Scientist: The target is the endoribonuclease YbeY from Clostridiaceae. What is the site like?

Colleague: It spans helices, strands and loops, with a hydrophobic patch and many acidic side chains.

Scientist: The target sequence is MNFIEIENRQNKLDLKNEHLDLIKKTIETVLEYEKFNNPCEVNVIITDNEEIREINRQFRGIDKETDVLSFPQLEYDEGYEEEGEIEIGIEDINPESGCVVLGDMVLSLEKALEQSNEYGHSFEREIAFLVVHSMLHLLGYDHENEEDKKIMRYKEEEILNKIGLPR

The starting minibinder is MPTERERARAVLRLLRRAAEYPRADEGLRRAARRIARMVRRGEDPSEGLREQTEYYRELARESGPFRPLLARIAKMFANALRIANL

Folding the sequences together gives this model.
């Protein structure tokens, strides 16, 4: 059983129960898609543009708004990026939840709305997209080069299709 | 049961994660280094780990936007304390 906590820290936009269900379903779908079989703990912090800017400044040294911040906990063993193998040690388990801690994400609901309007798709699709994007980072993917970007974009679209939120 | 060597390795990895988790402040990095030296010398790190756990738990209760992230740091130290005493 996964342990997904969602904390809503903002009051500028209505975060409905349907949105909470979507976030949890999205996280579970990413884990299924990636075939990550351990019970996982993920903490989701929903915030606004002002607060995420402050977090970005304090924790990343970047004084700018952003859509999502990802704080991964897992480490790969030496040199095995191609296999993407993650060895789970005793230090990776939260004894209270019994789950492998993947990490934390901080998502600006305001930025999600702004981007949904800019990109011309639903608010719900933008929320799900940012959650997928962040989850892939928590699982060790990056997008530092063009090939990695293609891999991440492909996975993101496949997962969104499975959730019923295609382009 | 993990061996003493396995427990030490796990504790050292958690200390590194805590020190790198966000832009950890200098106080956290200094405390993590101090406790790591104790572990490498085979000394009991429990007092230091407990102090850091309590400190970050208190900070998390008092902090606004940082509360969830500070709580995560406290959990890392608490887990390290538990592992050290297995």
């Amino acid at each position: 059983m996964n342990f997904i906590e969602i904390e809503n820290r903002q009051n500028k936009l209505d975060l409905k129960n349907e949105h909470l269900d979507l976030i949890k379903k999205t996280i579970e779908t990413v884990l299924e898609y990636e075939k990550f079989n351990n019970p996982c703990e993920v903490n989701v912090i929903i915030t606004d543009n002002e607060e995420i800017r402050e977090i970005n400044r304090q924790f990343r040294g970047i004084d700018k708004e952003t859509d999502v911040l990802s704080f991964p906990q897992l480490e790969y063993d030496e040199g095995y990026e191609e296999e993407g193998e993650i060895e789970i040690g005793i230090e990776d388990i939260n004894p209270e939840s019994g789950c492998v801690v993947l990490g934390d994400m901080v998502l600006s609901l305001e930025k999600a709305l702004e981007q949904s309007n800019e990109y011309g798709h639903s608010f719900e699709r933008e929320i799900a997209f940012l959650v997928v994007h962040s989850m892939l980072h928590l699982l060790g993917y990056d997008h530092e080069n063009e090939e990695d970007k293609k891999i991440m974009r492909y996975k993101e679209e496949e997962i969104l299709n499975k959730i019923g939120l295609p382009r | 049961m993990p061996t003493e060597r396995e427990r030490a390795r796990a504790v050292l990895r958690l200390l590194r994660r805590a020190a790198e988790y966000p832009r950890a402040d200098e106080g956290l990095r200094r405390a993590a280094r101090r406790i790591a030296r104790m572990v490498r010398r085979g000394e009991d790190p429990s007092e230091g780990l407990r102090e850091q756990t309590e400190y970050y738990r208190e900070l998390a209760r008092e902090s606004g936007p940082f509360r969830p992230l500070l709580a995560r740091i406290a959990k890392m130290f608490a887990n390290a304390l538990r592992i050290a005493n297995l």

How are changes judged?

Colleague: Each candidate is compared with the baseline, the best design so far. All structures and outcomes are computed predictions, not measurements.

Scientist: Take A10->T, K75->R, M76->F and R82->Y in the binder. A10 rests on target I90 and E91, and R82 on P95, while K75 and M76 graze target E41 and Q73.

Colleague: Predicted binding is far weaker, with no reliable pose. Added bulk may crowd the interface, but no single change can be blamed.

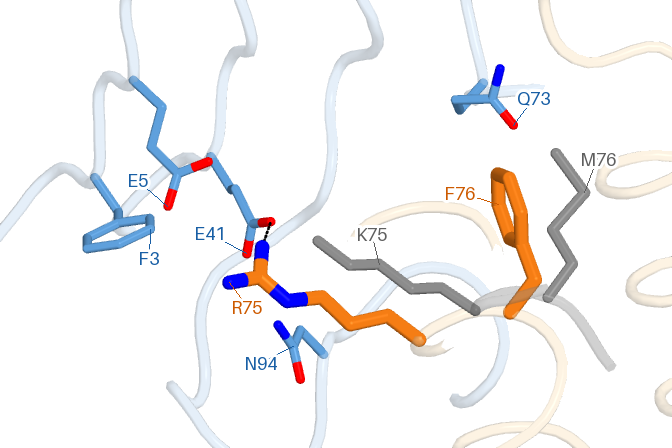
K75->R and M76->F near target E41 and Q73, with old side chains gray, new ones orange and target residues blue. Throughout, dashed lines are the polar contacts of just the one model drawn; some don't hold up in repeat predictions, and the text doesn't count them.

Scientist: What about R23->H, R72->Q, M76->V and R82->K? R23 lies against target F59 and R60, and R72 forms salt bridges with target E41 and D104.

Colleague: These are predicted to destabilize the complex. H23 hydrogen-bonds to target Q58, Q72 meets N43 and K82 pairs with E96, but V76 has no steady partner. The binder shifts and its Y21 leaves target F71, which may explain the cost.

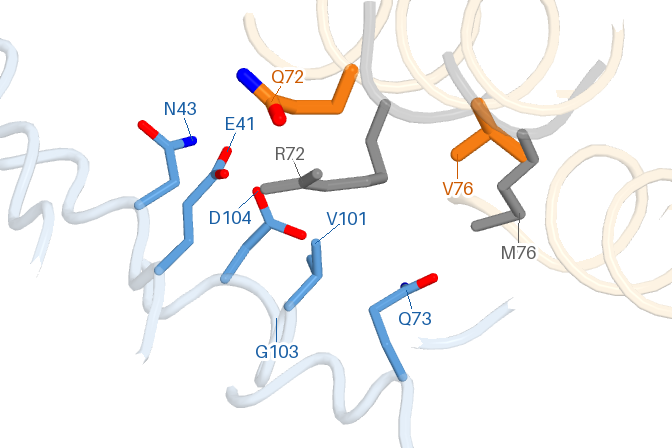
R72->Q and M76->V near target E41, N43, Q73 and D104.

Scientist: And R13->Y, G64->Y and N79->H? R13 pairs with target E75 and E91, G64's backbone hydrogen-bonds to target R9, and N79 bonds to the target backbone at E91 and I93.

Colleague: The set is predicted to be strongly deleterious, and no dependable pose emerges. Rings may fit poorly in place of the loop glycine or the asparagine.

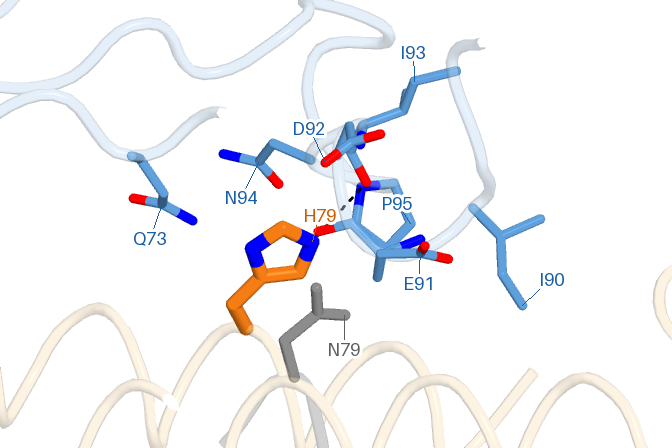
N79->H beside target I90 through P95.

Scientist: Suppose we make R13->E, L14->I and L86->R. L14 packs against target E91, and L86 only brushes I90.

Colleague: Predicted binding falls sharply, and the placement is uncertain. E13 would put negative charge beside target E75 and E91, so repulsion is plausible.

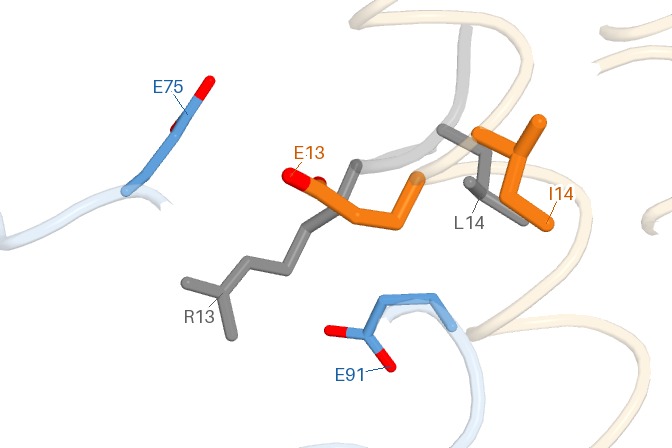
R13->E and L14->I near target E75 and E91.

Scientist: How about P2->W, R13->H and N79->V? P2 sits on target I90.

Colleague: They are predicted to destabilize the complex severely, again without a trustworthy pose. Valine's side chain cannot make N79's hydrogen bonds, which may contribute.

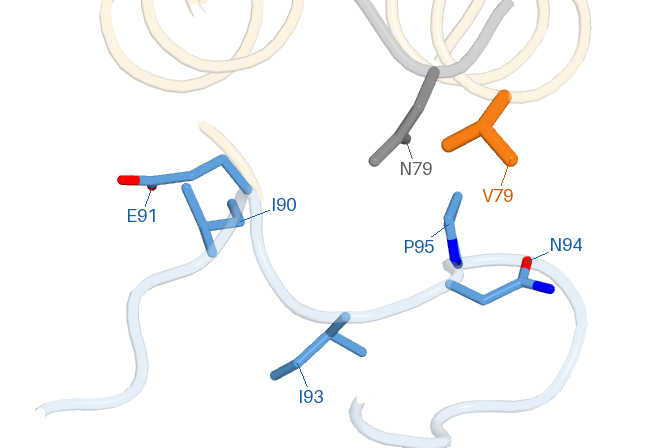
N79->V near target I90, E91 and I93.

Scientist: Consider E20->R, P22->N and N79->Q. E20 has no steady partner, P22 touches target F59, and N79 bonds to the target backbone.

Colleague: These are predicted to boost binding greatly, and all three enter the baseline. R20 pairs with target E75, taking over from binder R17, and N22 stays on target F59. Q79 keeps the backbone bonds and adds target I90. A longer amide and a charge suited to the acidic surface probably help, though neither is isolated.

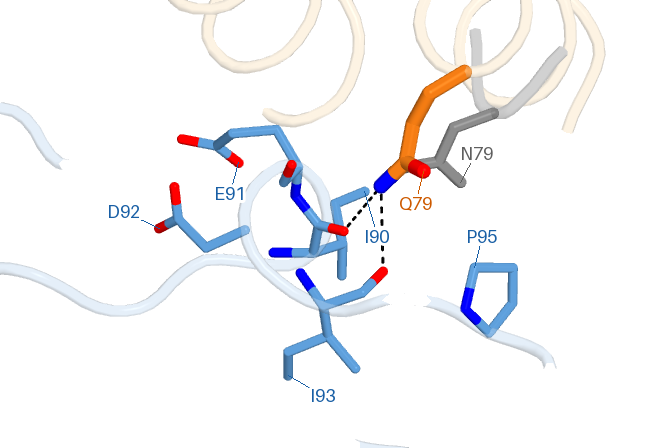
N79->Q beside target I90, E91 and I93.

Scientist: What of R23->K, L70->G, R82->N and I83->L? R23 shares a backbone hydrogen bond with target F59. L70 and R82 now skim target F59 and P95, and I83 covers I90 and E91.

Colleague: Predicted binding is weaker. K23 keeps the backbone bond but sits near the like charge of target R60. N82 loses contact, L83 leaves target E91, and Q79 loses its bond to target I90. Glycine may also loosen the helix.

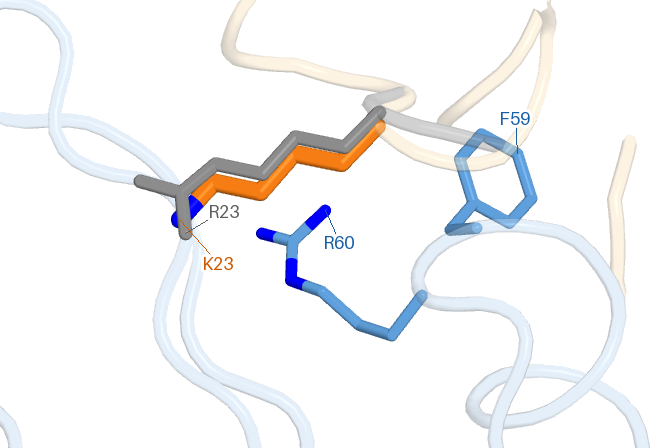
R23->K beside target F59 and R60.

Scientist: Try A10->S, R13->K, R16->K and R17->K. R16 pairs with target E75, like R13. R17 pairs with target D92, touches E75 and bonds to the backbone of Q73.

Colleague: The combination is predicted to be neutral, so the baseline stays. S10 hydrogen-bonds to target E91. K13 and K16 give up their bridges to target E75, but K13 still pairs with E91 and K17 with D92. Some of those bridges seem dispensable.

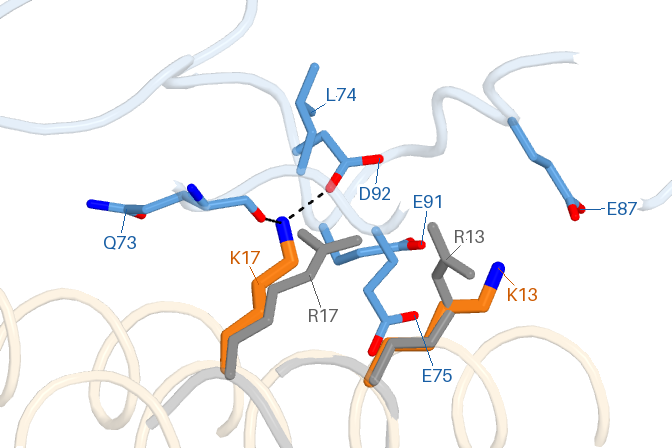
R17->K and R13->K near target Q73, E75, E91 and D92.

Scientist: What happens with F66->Q, L69->M and Q79->Y? F66 packs on target E54, I55, Q58 and F59, and L69 on target I45, I55, F59, F71 and V106.

Colleague: They are predicted to diminish binding. Q66 hydrogen-bonds to target Q58 but leaves E54 and I55, and M69 loses target I45. Y79 trades the backbone bonds for contact with target N94 and P95. The new contacts apparently cannot replace the old.

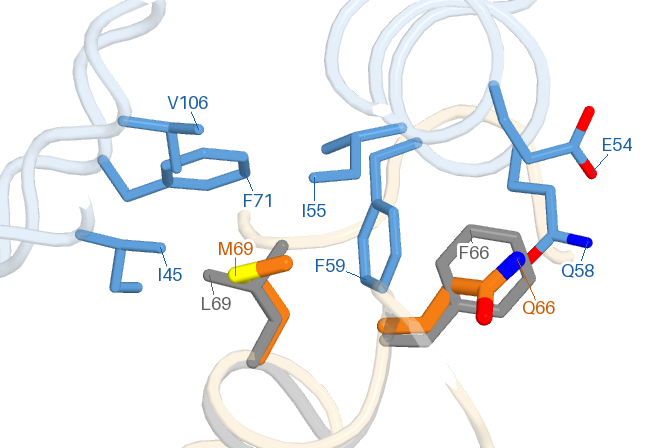
L69->M and F66->Q near target I45, I55, Q58 and F59.

Scientist: And R16->K, R17->Q and P65->A? P65 rests against target E51.

Colleague: Predicted binding is essentially unchanged. K16 switches from target E75 to E78, and A65 still touches E51. Q17 loses the bridge to target D92 but keeps the backbone bond to Q73, suggesting that charge is optional here.

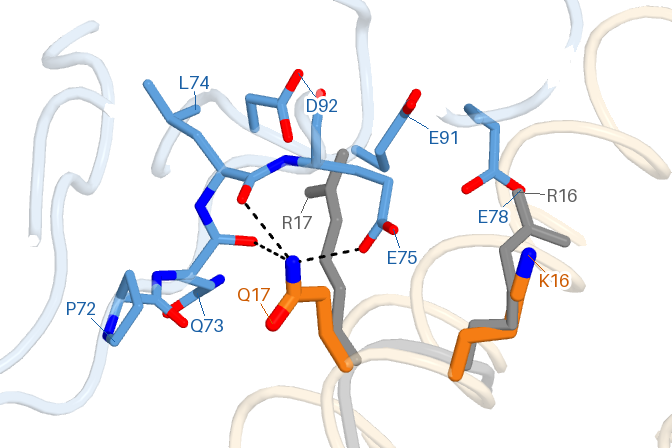
R17->Q and R16->K near target Q73, E75, E78 and D92.

Scientist: Now A10->M, Y21->E and L69->E. Y21 packs on target F59 and F71, hydrogen-bonds to D104, and bonds through its backbone to R60.

Colleague: These are predicted to be highly deleterious, leaving no credible pose. Burying acids against the target's hydrophobic patch, close to its D104, is probably costly.

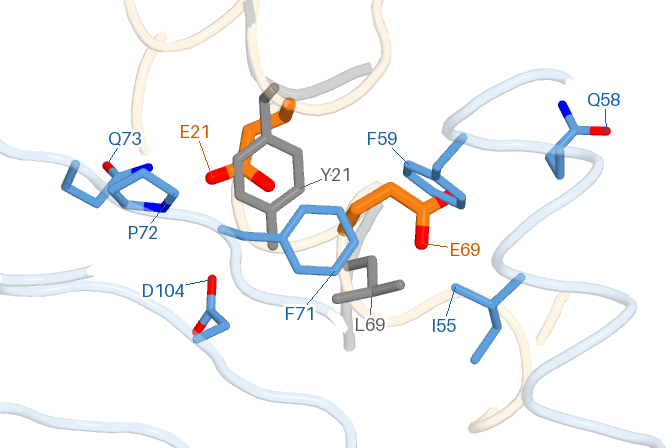
Y21->E and L69->E laid onto the baseline pose, near target F59, F71 and D104.

Scientist: What about R13->F, R17->K, F66->Y and L70->N, given the arginines' salt bridges and F66's packing?

Colleague: Predicted binding holds about level. K17 and Y66 keep their predecessors' partners, and N70 still grazes target F59. F13 lies on target E91 without any salt bridge, so losing R13's charge alone seems unlikely to explain the earlier setbacks.

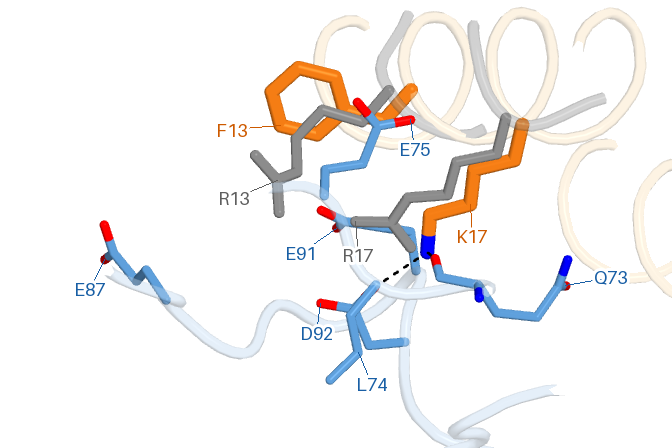
R17->K and R13->F near target E75, E91 and D92.

Scientist: Take A10->K, Y21->N and R82->L. A10 sits on target I90 and E91, Y21 on the phenylalanines, and R82 at the edge of P95.

Colleague: They are predicted to diminish binding greatly, although K10 pairs with target E91. N21 keeps only the backbone bond to target R60, L82 has no steady contact, and Q79 loses target I93. The missing tyrosine ring and crowding at position 10 are both plausible causes.

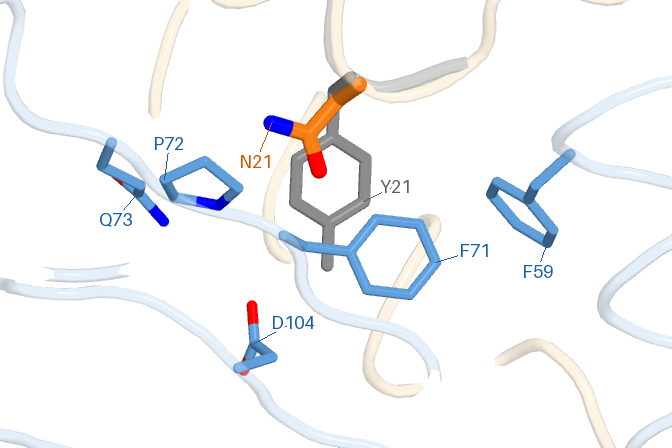
Y21->N near target F59, F71 and D104.

Scientist: How do R13->N, L14->V, A24->V and F66->L fare? R13 and L14 meet target E91, A24 touches F59 and R60, and F66 covers the neighboring helix.

Colleague: The predicted effect is neutral. N13 hydrogen-bonds to target E91, V14 still touches it, and V24 adds Q58. L66 loses target E54 but keeps I55, Q58 and F59, so hydrophobic coverage seems to matter more than a ring.

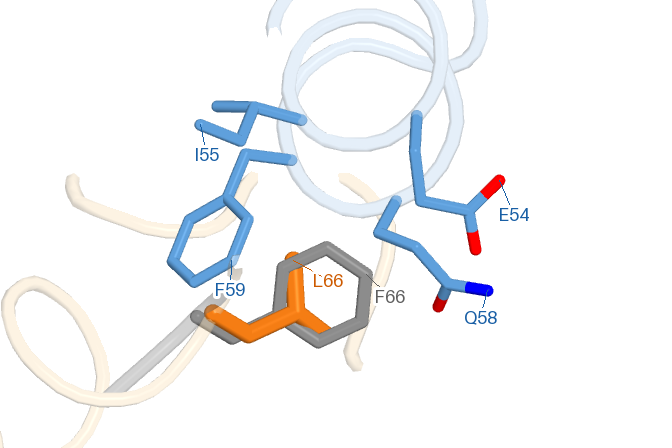
F66->L near target E54, I55, Q58 and F59.

Scientist: Consider A10->Y, R67->N, L69->M and R72->H. R67 pairs with target E7 but lies near target R9. R72 bridges to target E41 and D104 and touches Q73.

Colleague: Predicted binding is much weaker. N67 hydrogen-bonds to target R9, and H72 to D104, but their salt bridges are gone. M69 loses target I45, F71 and V106, while Y10 stays on I90 and E91 and binder P2 leaves I90. Poorer packing is a likely contributor.

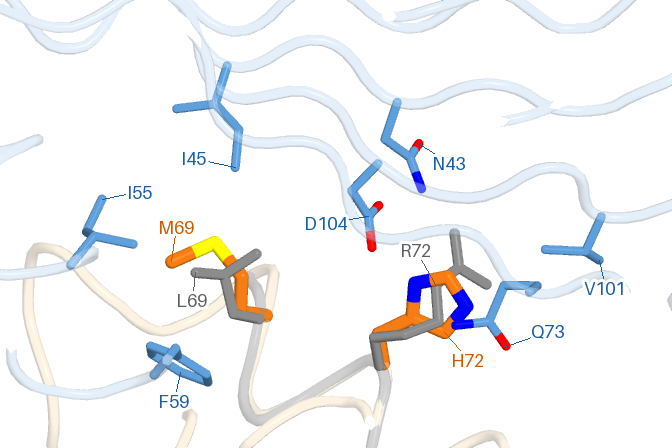
L69->M and R72->H near target I45, I55, F59 and D104.

Scientist: And R23->E, P45->A, Y55->R and R72->S? R23 bonds to target F59 through its backbone, R72 has its salt bridges, and binder P45 and Y55 have no steady target contact.

Colleague: These are predicted to be beneficial, and all four carry forward. E23 keeps the backbone bond and packs on target R60, whose charge may suit an acid. S72 hydrogen-bonds to target D104, while A45 and R55 stay off the interface. R20 gains bonds to the target backbone at P72 and Q73, and Y21 at F71, though Y21 leaves F59. The small serine may allow closer seating, but credit is uncertain.

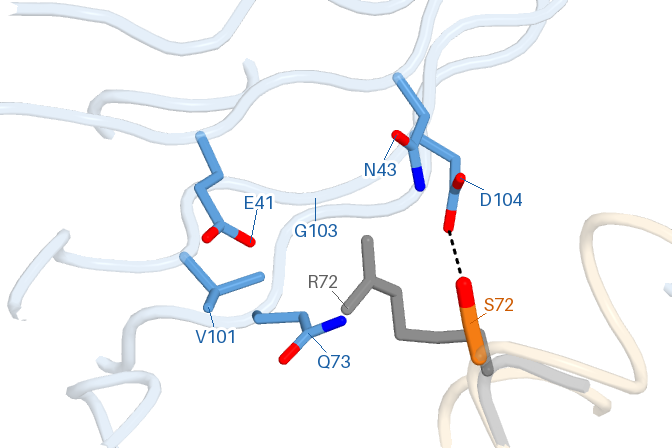
R72->S near target E41, Q73 and D104.

Scientist: Which design is best overall?

Colleague: That one, with far stronger predicted binding than the start. It carries E20->R, P22->N, R23->E, P45->A, Y55->R, R72->S and N79->Q.

Its sequence is MPTERERARAVLRLLRRAARYNEADEGLRRAARRIARMVRRGEDASEGLREQTERYRELARESGPFRPLLASIAKMFAQALRIANL

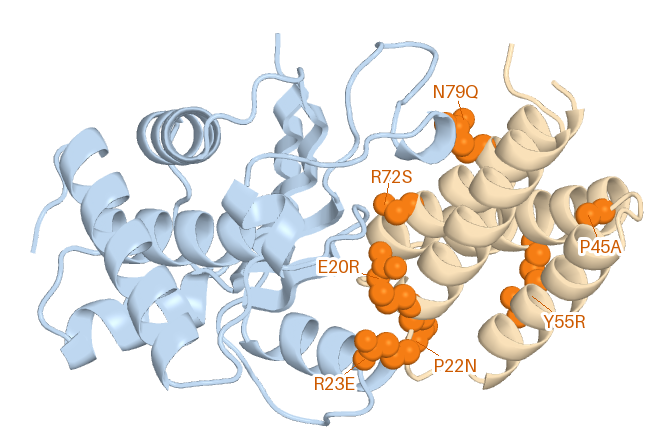
The final complex, with the target pale blue, the binder pale orange and side chains differing from the start as orange spheres.

Scientist: So what does this target want from a binder?

Colleague: The predictions favor covering the target's I55, F59 and F71 patch with binder Y21, L69 and a large hydrophobic residue at 66. They favor glutamine at 79 to bond with the target backbone at I90 and I93, arginine at 20 facing target E75, glutamate at 23 beside target R60, and serine at 72 beside target D104. Binder position 10 appears to need alanine or serine, whereas 13, 16 and 17 tolerate some substitution.

Every change here comes in a group, so these preferences are inferences. The predictions argue against bulk at 10, acids at 13, 21 or 69, methionine at 69, and giving up hydrophobic packing or backbone hydrogen bonds for a new contact elsewhere.